# Reading a Nanobody Interface on an Archaeal Alba Protein

The binder covers a mostly helical surface, where greasy side chains lie among small polar ones and a positively charged arginine stands close by. Short loops and one strand residue complete the patch. It belongs to the DNA/RNA-binding protein Alba from Nitrososphaerota, one of a family of archaeal proteins that bind nucleic acids. The binder is a nanobody, a single antibody domain that makes contact through three variable loops (CDR1 to CDR3) and part of its framework.

Structures and binding outcomes here are all computed estimates, and only experiments could confirm them.

Target sequence: MTSENSNKSNITEERNIIFIGTKPIMSYVSATLTQLSTRPSITIKARGKRITQAVDVSQMIVKRMDTVGYVISDVRISSDSLTSQDGKQRNVSNMEIDITKE

Starting binder sequence: QVQLQESGGGLVQPGGSLRLSCAASGSSFTLGPAGWYRQDPGKGRELVALINAGGAPIYAGSVKGRFTISRDNAKNTVYLEMSSLKPEDTAVYYCNAFVEFSSGNVEEFWGQGTQVTVSS

The predicted pose of the binder on its target:
Amino acid sequence: MTSENSNKSNITEERNIIFIGTKPIMSYVSATLTQLSTRPSITIKARGKRITQAVDVSQMIVKRMDTVGYVISDVRISSDSLTSQDGKQRNVSNMEIDITKE
Amino acid sequence: QVQLQESGGGLVQPGGSLRLSCAASGSSFTLGPAGWYRQDPGKGRELVALINAGGAPIYAGSVKGRFTISRDNAKNTVYLEMSSLKPEDTAVYYCNAFVEFSSGNVEEFWGQGTQVTVSS
Repeated sequence: MTSENSNKSNITEERNIIFIGTKPIMSYVSATLTQLSTRPSITIKARGKRITQAVDVSQMIVKRMDTVGYVISDVRISSDSLTSQDGKQRNVSNMEIDITKE
Repeated sequence: QVQLQESGGGLVQPGGSLRLSCAASGSSFTLGPAGWYRQDPGKGRELVALINAGGAPIYAGSVKGRFTISRDNAKNTVYLEMSSLKPEDTAVYYCNAFVEFSSGNVEEFWGQGTQVTVSS
């Protein structure tokens, strides 16, 4: 076992993820810009009615930054079965939006 | 209801420096993410720099290391310090900001632009 690691502060494979919740939309725009100031990509996630806000945040960012190479690089949709407070199973839509500097 | 007013443009020789200011005025607002764009004649606007309310910046590659964006939230003012200016930096520079009003509405504003000319 070697006592020395080469490197590697830049090899972390974590992606920064912003979950859209109940805060003002400007908070999510600011959080996304903060992450993109140090990282080449971000994923915005939302469920149900919050999906519209995720699209809005992503577009506010990309329209401002397209000339420096930021694009929507992927959009993923799915449906989950979740147990509601009343104990019933409900389907909820999910969306994930990747913004990446190319 | 909110106005962005740029200042600090002008004529400068190559290698020189300028400081642009963008002051937001109005009532009952919070200044959100803001930035500077520039436009050559006959071309679209391109991002120069953005800064969020907490001060984190993003720069275009062509200006990184030469330009510094900053903000003073108490004055609702955004700055662009430009150094080592080149003829290719000649453009009209526009301030852009998102503004949140006390109603919760968010709106985008643009300034009128300020000319920067880098020429000997």

Numbering runs sequentially along each chain, not by an antibody scheme. On the target, Met26, Leu33, Leu36, Met60 and Met65 supply much of the greasy surface, Ser30, Thr34 and Ser37 the polar points, and Arg64 the charge. In the starting binder, CDR2 residues Leu50, Asn52 and Ile58 meet the helices, while CDR3 places Phe98 against Met26, Met60 and Arg64, and Glu108 in a salt bridge with Arg64. From the framework, the Tyr37 side chain hydrogen-bonds to the backbone of Arg64, and Leu47 rests on Met65 and Val68.

Each candidate below is compared with the incumbent, the best design so far.

## 1. V99A

Binder Val99 sits in CDR3 and has no steady contact with the target. The edit trims it to a smaller side chain.

There is reason to expect that V99A makes predicted binding neither stronger nor weaker. Ala99 also lacks a steady contact. Nearby, Leu50 gains contact with target Arg64 while Glu108 loses its packing there. A side chain that touches little probably has little to lose. The incumbent stays.

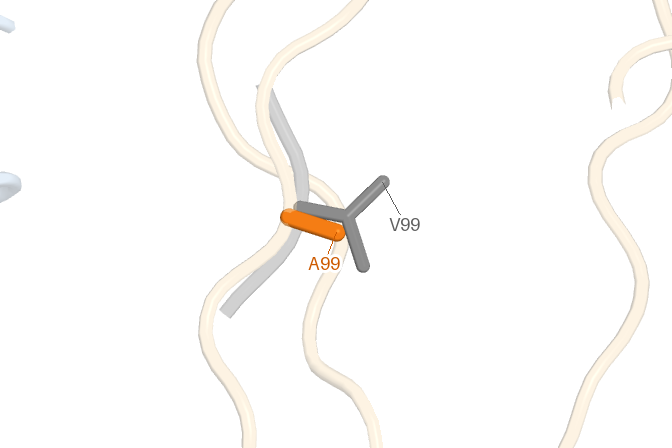
Close-up of V99A, old side chain gray and new one orange; target residues would be blue, but none is close enough to be drawn. The close-ups each come from a single predicted structure, whose polar contacts are dashed; only those that persist from model to model count as bonds in the text.

## 2. F98L + E108Y

Both edits fall in CDR3. Phe98 lies over target Met26, Met60 and Arg64; Glu108 forms the salt bridge with Arg64.

F98L + E108Y on the target: probable impairment, by prediction. The model finds no reliable placement for this candidate, so its new contacts cannot be read. Tyr108 carries no negative charge to pair with Arg64, which may contribute, but the two edits are not separated. The incumbent stays.

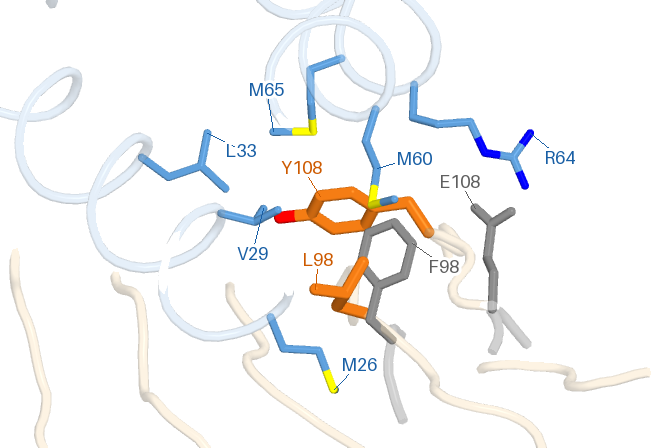
Close-up of F98L and E108Y, with target Met26, Val29, Leu33, Met60, Arg64 and Met65 drawn.

## 3. P57T

Pro57, in CDR2, only grazes target Ser37. The edit puts a polar threonine there.

Introducing P57T into the binder raises its predicted affinity for the target. Thr57 still only grazes Ser37. The visible gains are elsewhere: Ala56 now rests on Thr34, and Glu100 on Met26. These may help, though the contacts of residue 57 itself do not explain the result. P57T is carried forward in the new incumbent.

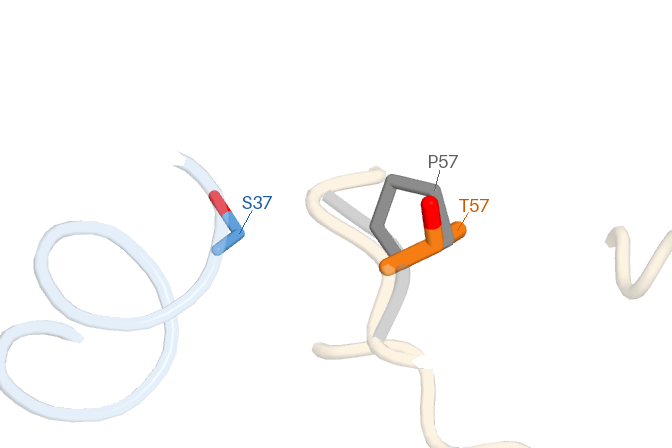
Close-up of P57T, with target Ser37 drawn.

## 4. N52Y + V99R

Asn52, in CDR2, hydrogen-bonds to the backbone of target Ser30 and to Thr34, and also packs against Ser30 and Leu33. Val99 merely brushes Met26.

There is reason to expect that N52Y + V99R makes binding to the target far weaker. No dependable pose emerges, so the new contacts stay unknown. The larger Tyr52 may not fit where Asn52 was held, but Arg99 arrives with it and could share the blame. The incumbent stays.

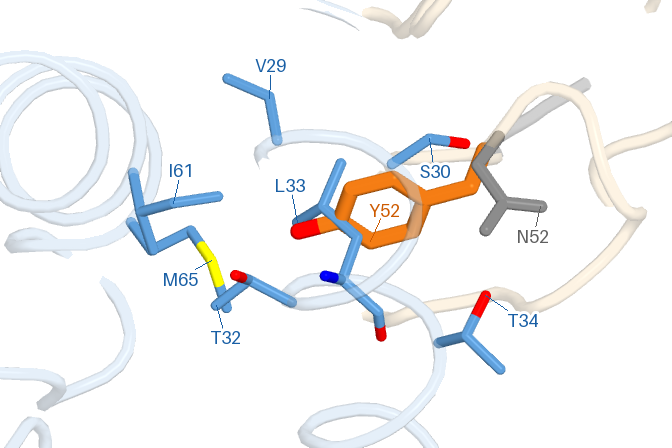
Close-up of N52Y laid onto the earlier design's pose, with target Val29, Ser30, Thr32, Leu33, Thr34, Ile61 and Met65 drawn.

## 5. I58L + N96T

Ile58, in CDR2, packs against target Leu36, Ser37 and Met65. Asn96, in CDR3, lightly touches Arg64.

I58L + N96T on the target: probable large impairment, by prediction. Again the model cannot place the candidate with confidence. Leucine is as greasy as isoleucine and threonine is still polar, so simple chemistry does not account for so large a drop, and neither edit can be singled out. The incumbent stays.

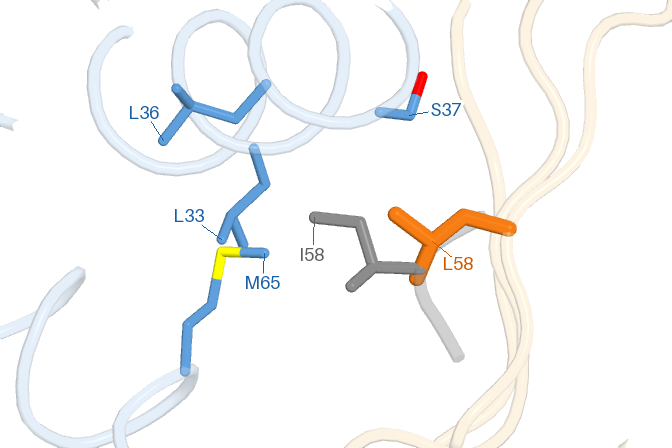
Close-up of I58L, with target Leu33, Leu36, Ser37 and Met65 drawn.

## 6. F98I + E108D

In the incumbent, Phe98 packs against target Met60 and Arg64, and Glu108 holds its salt bridge with Arg64. The edits substitute a smaller greasy residue and a shorter acid.

Introducing F98I + E108D into the binder raises its predicted affinity for the target. Ile98 reaches Met26 as well as Met60 and Arg64, and Asp108 keeps the salt bridge. The pair preserves both greasy contact and charge pairing, which plausibly helps, though the share of each edit is unknown. Both are carried forward.

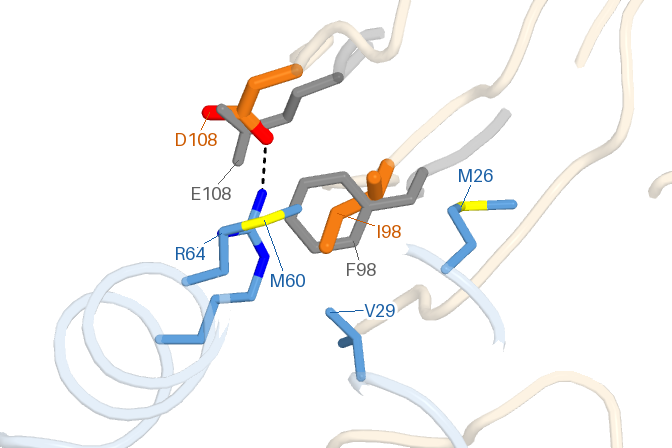
Close-up of F98I and E108D, with target Met26, Val29, Met60 and Arg64 drawn.

## 7. P33V + T57I

Pro33, in CDR1, packs against target Met26 and Leu33. Thr57 still only grazes Ser37.

There is reason to expect that P33V + T57I makes binding to the target stronger. Val33 keeps Leu33 but loses Met26, and Ile57 still grazes Ser37. Asn52 gains a hydrogen bond to Ser30, while several packing contacts disappear, including that of Ile58 with Leu36. The added hydrogen bond may help, but the mixed contacts do not fully explain the gain. Both edits are carried forward.

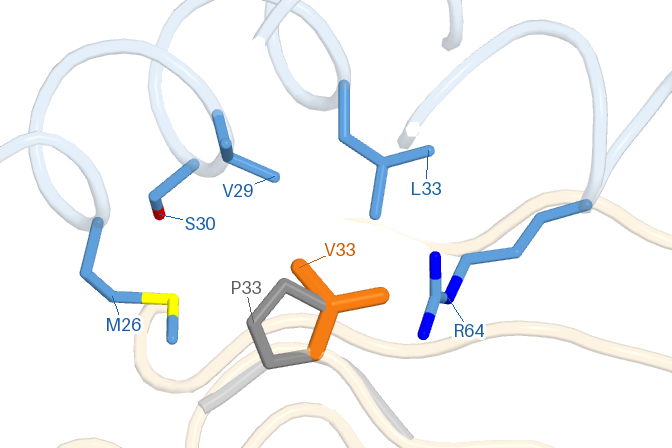
Close-up of P33V, with target Met26, Val29, Ser30, Leu33 and Arg64 drawn.

## 8. I98F + D108E

This candidate restores two earlier residues in the newer background. Ile98 now rests on target Met26 and Arg64, and Asp108 forms the salt bridge with Arg64.

I98F + D108E on the target: probable wash, by prediction. Phe98 adds contact with Met60, Glu108 keeps the salt bridge, and Glu100 loses Met26. Both pairs supply a greasy residue and a negative charge, which may be why they come out level. The incumbent keeps Ile98 and Asp108.

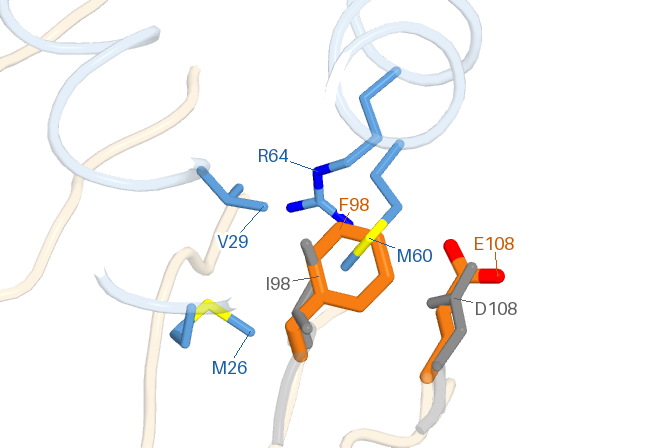
Close-up of I98F and D108E, with target Met26, Val29, Met60 and Arg64 drawn.

## 9. A56N + I58L

Both positions are in CDR2. Ala56 packs on target Thr34; Ile58 packs on Ser37 and Met65.

Introducing A56N + I58L into the binder lowers its predicted affinity for the target. Asn56 gains a hydrogen bond to Thr34, and Leu58 trades Ser37 for Tyr70 while keeping Met65. The extra hydrogen bond evidently does not pay for the change; a larger polar residue at 56 may carry a cost the contacts do not show. The incumbent stays.

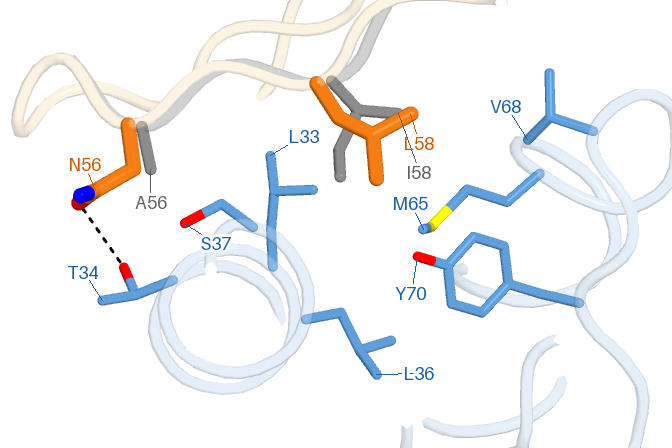
Close-up of I58L and A56N, with target Leu33, Thr34, Leu36, Ser37, Met65, Val68 and Tyr70 drawn.

## 10. N52S + I58L

Asn52 hydrogen-bonds to target Ser30, to its backbone and to Thr34, and packs on Leu33. Ile58 touches Ser37 and Met65.

There is reason to expect that N52S + I58L makes binding to the target far weaker. Ser52 only packs on Ser30, and all those hydrogen bonds are gone. Leu58 meets Met65 and Tyr70. Serine's shorter side chain probably cannot replace what asparagine does, though the edits are tested together. The incumbent stays.

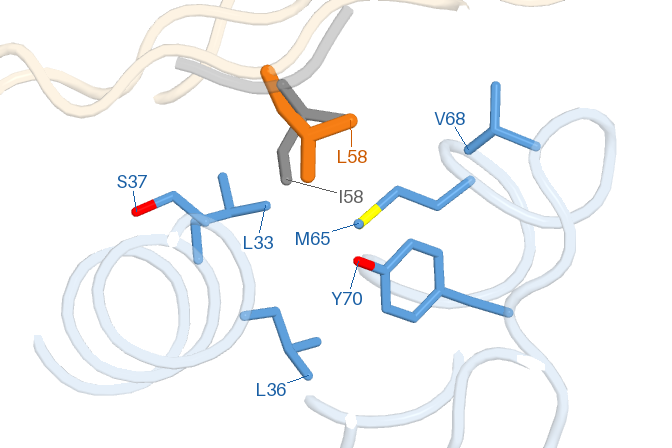
Close-up of I58L, with target Leu33, Leu36, Ser37, Met65, Val68 and Tyr70 drawn.

## 11. I98V + V106Y

These CDR3 residues share target Met26: Ile98 also touches Arg64, and Val106 also touches Ile25.

I98V + V106Y on the target: probable impairment, by prediction. Val98 keeps only Met26, while Tyr106 adds Met60 to its earlier contacts. Asn96 loses its hydrogen bond to Arg64. The smaller Val98 and the lost polar contact may outweigh what tyrosine adds. The incumbent stays.

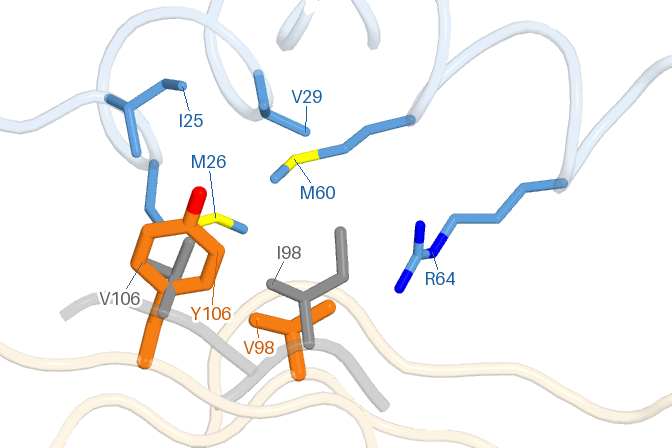
Close-up of V106Y and I98V, with target Ile25, Met26, Val29, Met60 and Arg64 drawn.

## 12. E100L + V106D

Glu100, in CDR3, packs on target Met26; Val106 packs on Ile25 and Met26.

Introducing E100L + V106D into the binder sharply lowers its predicted affinity for the target. The binder shifts. Leu100 merely skims Ser30, Asp106 moves to Ser27, and the side-chain hydrogen bonds of Tyr37 to Arg64 and Asn52 to Ser30 are lost. A charged Asp106 is probably a poor substitute for a greasy residue beside Ile25 and Met26. The incumbent stays.

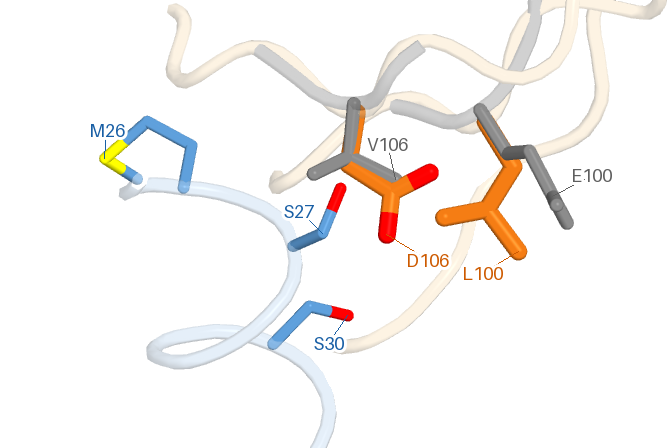
Close-up of V106D and E100L, the old binder laid onto the new pose, with target Met26, Ser27 and Ser30 drawn.

## 13. I58L

Here the CDR2 edit stands alone. Ile58 packs on target Ser37 and Met65.

There is reason to expect that I58L makes predicted binding neither stronger nor weaker. Leu58 keeps Met65 and exchanges Ser37 for Tyr70. The two side chains are similar in size and greasiness, which fits the even result. It also suggests that I58L is not the main burden in the A56N and N52S candidates. The incumbent keeps Ile58.

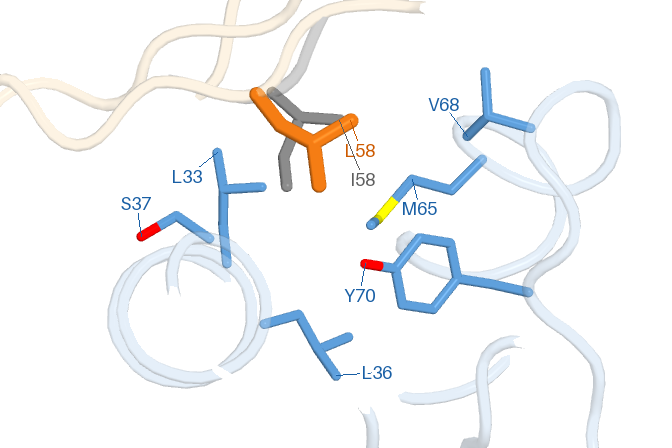
Close-up of I58L, with target Leu33, Leu36, Ser37, Met65, Val68 and Tyr70 drawn.

## 14. I57D + E100W

Ile57 grazes target Ser37, and Glu100 packs on Met26.

I57D + E100W on the target: probable impairment, by prediction. Asp57 still grazes Ser37, but Trp100 lands on Ser27 and the binder shifts. Tyr37 loses its hydrogen bond to Arg64's backbone, and Leu47 and Leu50 both lose Met65. The bulk of tryptophan may drive the shift, though Asp57 is not ruled out. The incumbent stays.

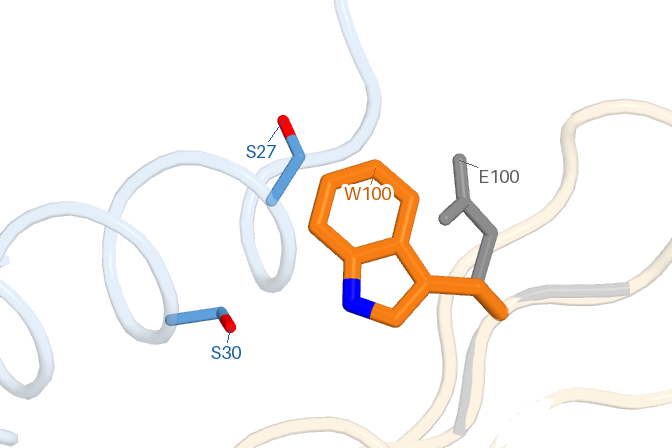
Close-up of E100W, the old binder laid onto the new pose, with target Ser27 and Ser30 drawn.

## 15. I58A + D108G

Ile58 rests on target Ser37 and Met65; Asp108 holds the salt bridge with Arg64.

Introducing I58A + D108G into the binder lowers its predicted affinity for the target. Ala58 barely reaches Ser37, Gly108 only skims Met60 and Arg64, and the pose moves. The edits remove greasy bulk and a negative charge together, and either loss could matter. The incumbent stays.

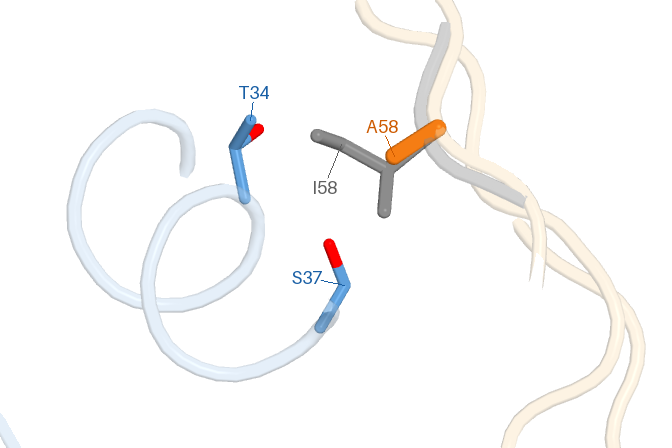
Close-up of I58A, the old binder laid onto the new pose, with target Thr34 and Ser37 drawn.

## 16. L50R + I98L

Leu50, in CDR2, packs on target Leu33 and Met65; Ile98 packs on Met26 and Arg64.

There is reason to expect that L50R + I98L makes binding to the target far weaker. The model offers no trustworthy pose. A positive charge at 50 probably suits greasy Leu33 and Met65 badly, but Leu98 is present too. The incumbent stays.

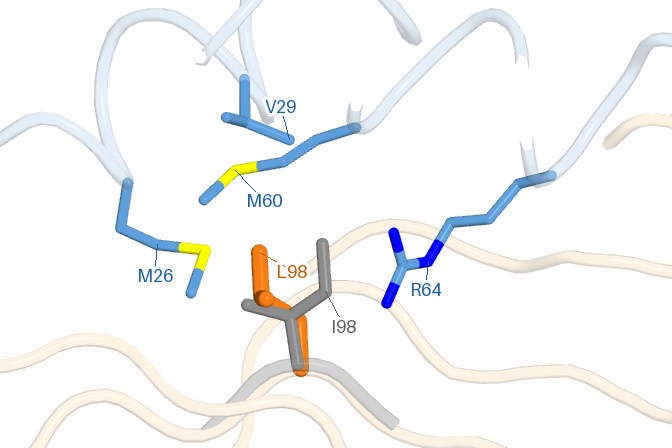
Close-up of I98L laid onto the earlier design's pose, with target Met26, Val29, Met60 and Arg64 drawn.

## 17. G32L

Gly32, in CDR1, lightly touches target Met26. The edit adds a large greasy side chain.

G32L on the target: probable impairment, by prediction. Leu32 packs on Ser30, but the binder shifts, and Tyr37 and Asn52 lose hydrogen bonds to Arg64 and Ser30. The added bulk probably displaces better contacts. The incumbent stays.

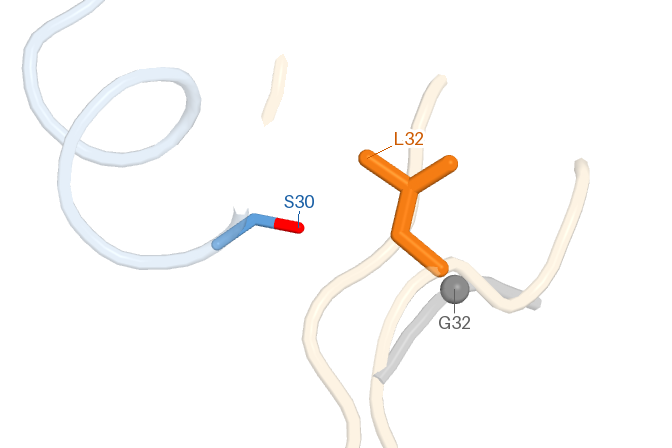
Close-up of G32L, the old binder laid onto the new pose, with target Ser30 drawn.

## 18. A56V

Ala56 packs on target Thr34, and this edit enlarges it modestly.

Introducing A56V into the binder lowers its predicted affinity for the target. Val56 touches the same Thr34, so the contacts do not explain the loss; the extra size may be unwelcome. The incumbent stays.

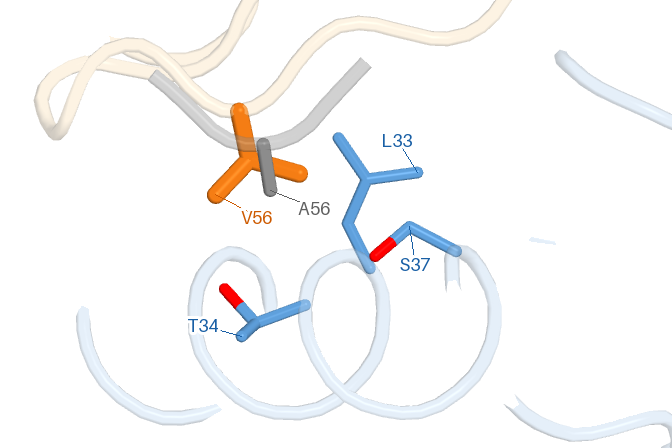
Close-up of A56V, with target Leu33, Thr34 and Ser37 drawn.

## The final design

The last incumbent is the overall best, and is predicted to bind far more strongly than the start. It carries P33V, P57I (reached through threonine), F98I and E108D.

Final binder sequence: QVQLQESGGGLVQPGGSLRLSCAASGSSFTLGVAGWYRQDPGKGRELVALINAGGAIIYAGSVKGRFTISRDNAKNTVYLEMSSLKPEDTAVYYCNAIVEFSSGNVEDFWGQGTQVTVSS

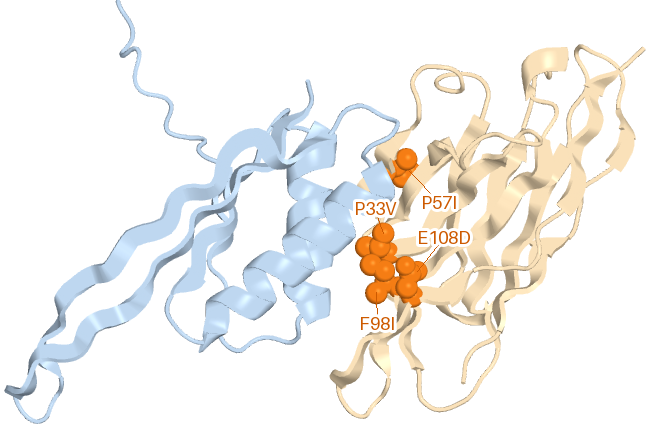
The whole final complex, target pale blue and binder pale orange, with side chains that differ from the start as orange spheres.

## What this target wants from a binder

The predictions favor greasy side chains over the helical methionines and leucines. Leu50 serves Leu33 and Met65, and Val106 serves Ile25 and Met26; charged replacements there accompany large predicted losses, always with a second edit. Position 58 accepts isoleucine or leucine, while alanine appears only in a weaker pair. At 98, isoleucine and phenylalanine both work beside an acid at 108; valine and leucine appear only in weaker combinations.

Arg64 favors a negative partner, and aspartate or glutamate at 108 can serve. Asn52 looks valuable for its hydrogen bonds to Ser30 and Thr34: both replacements tried coincide with large losses, though never alone. The framework's Tyr37 and Leu47 are untested but add contacts worth preserving.

Small residues are favored at 32 and 56, where enlargement alone is predicted to hurt. Glu100 is best left in place, since leucine and tryptophan both come with shifted poses, again in pairs. Position 57 improves with threonine, and isoleucine belongs to a better pair with Val33, but its slight contact with Ser37 leaves the reason open.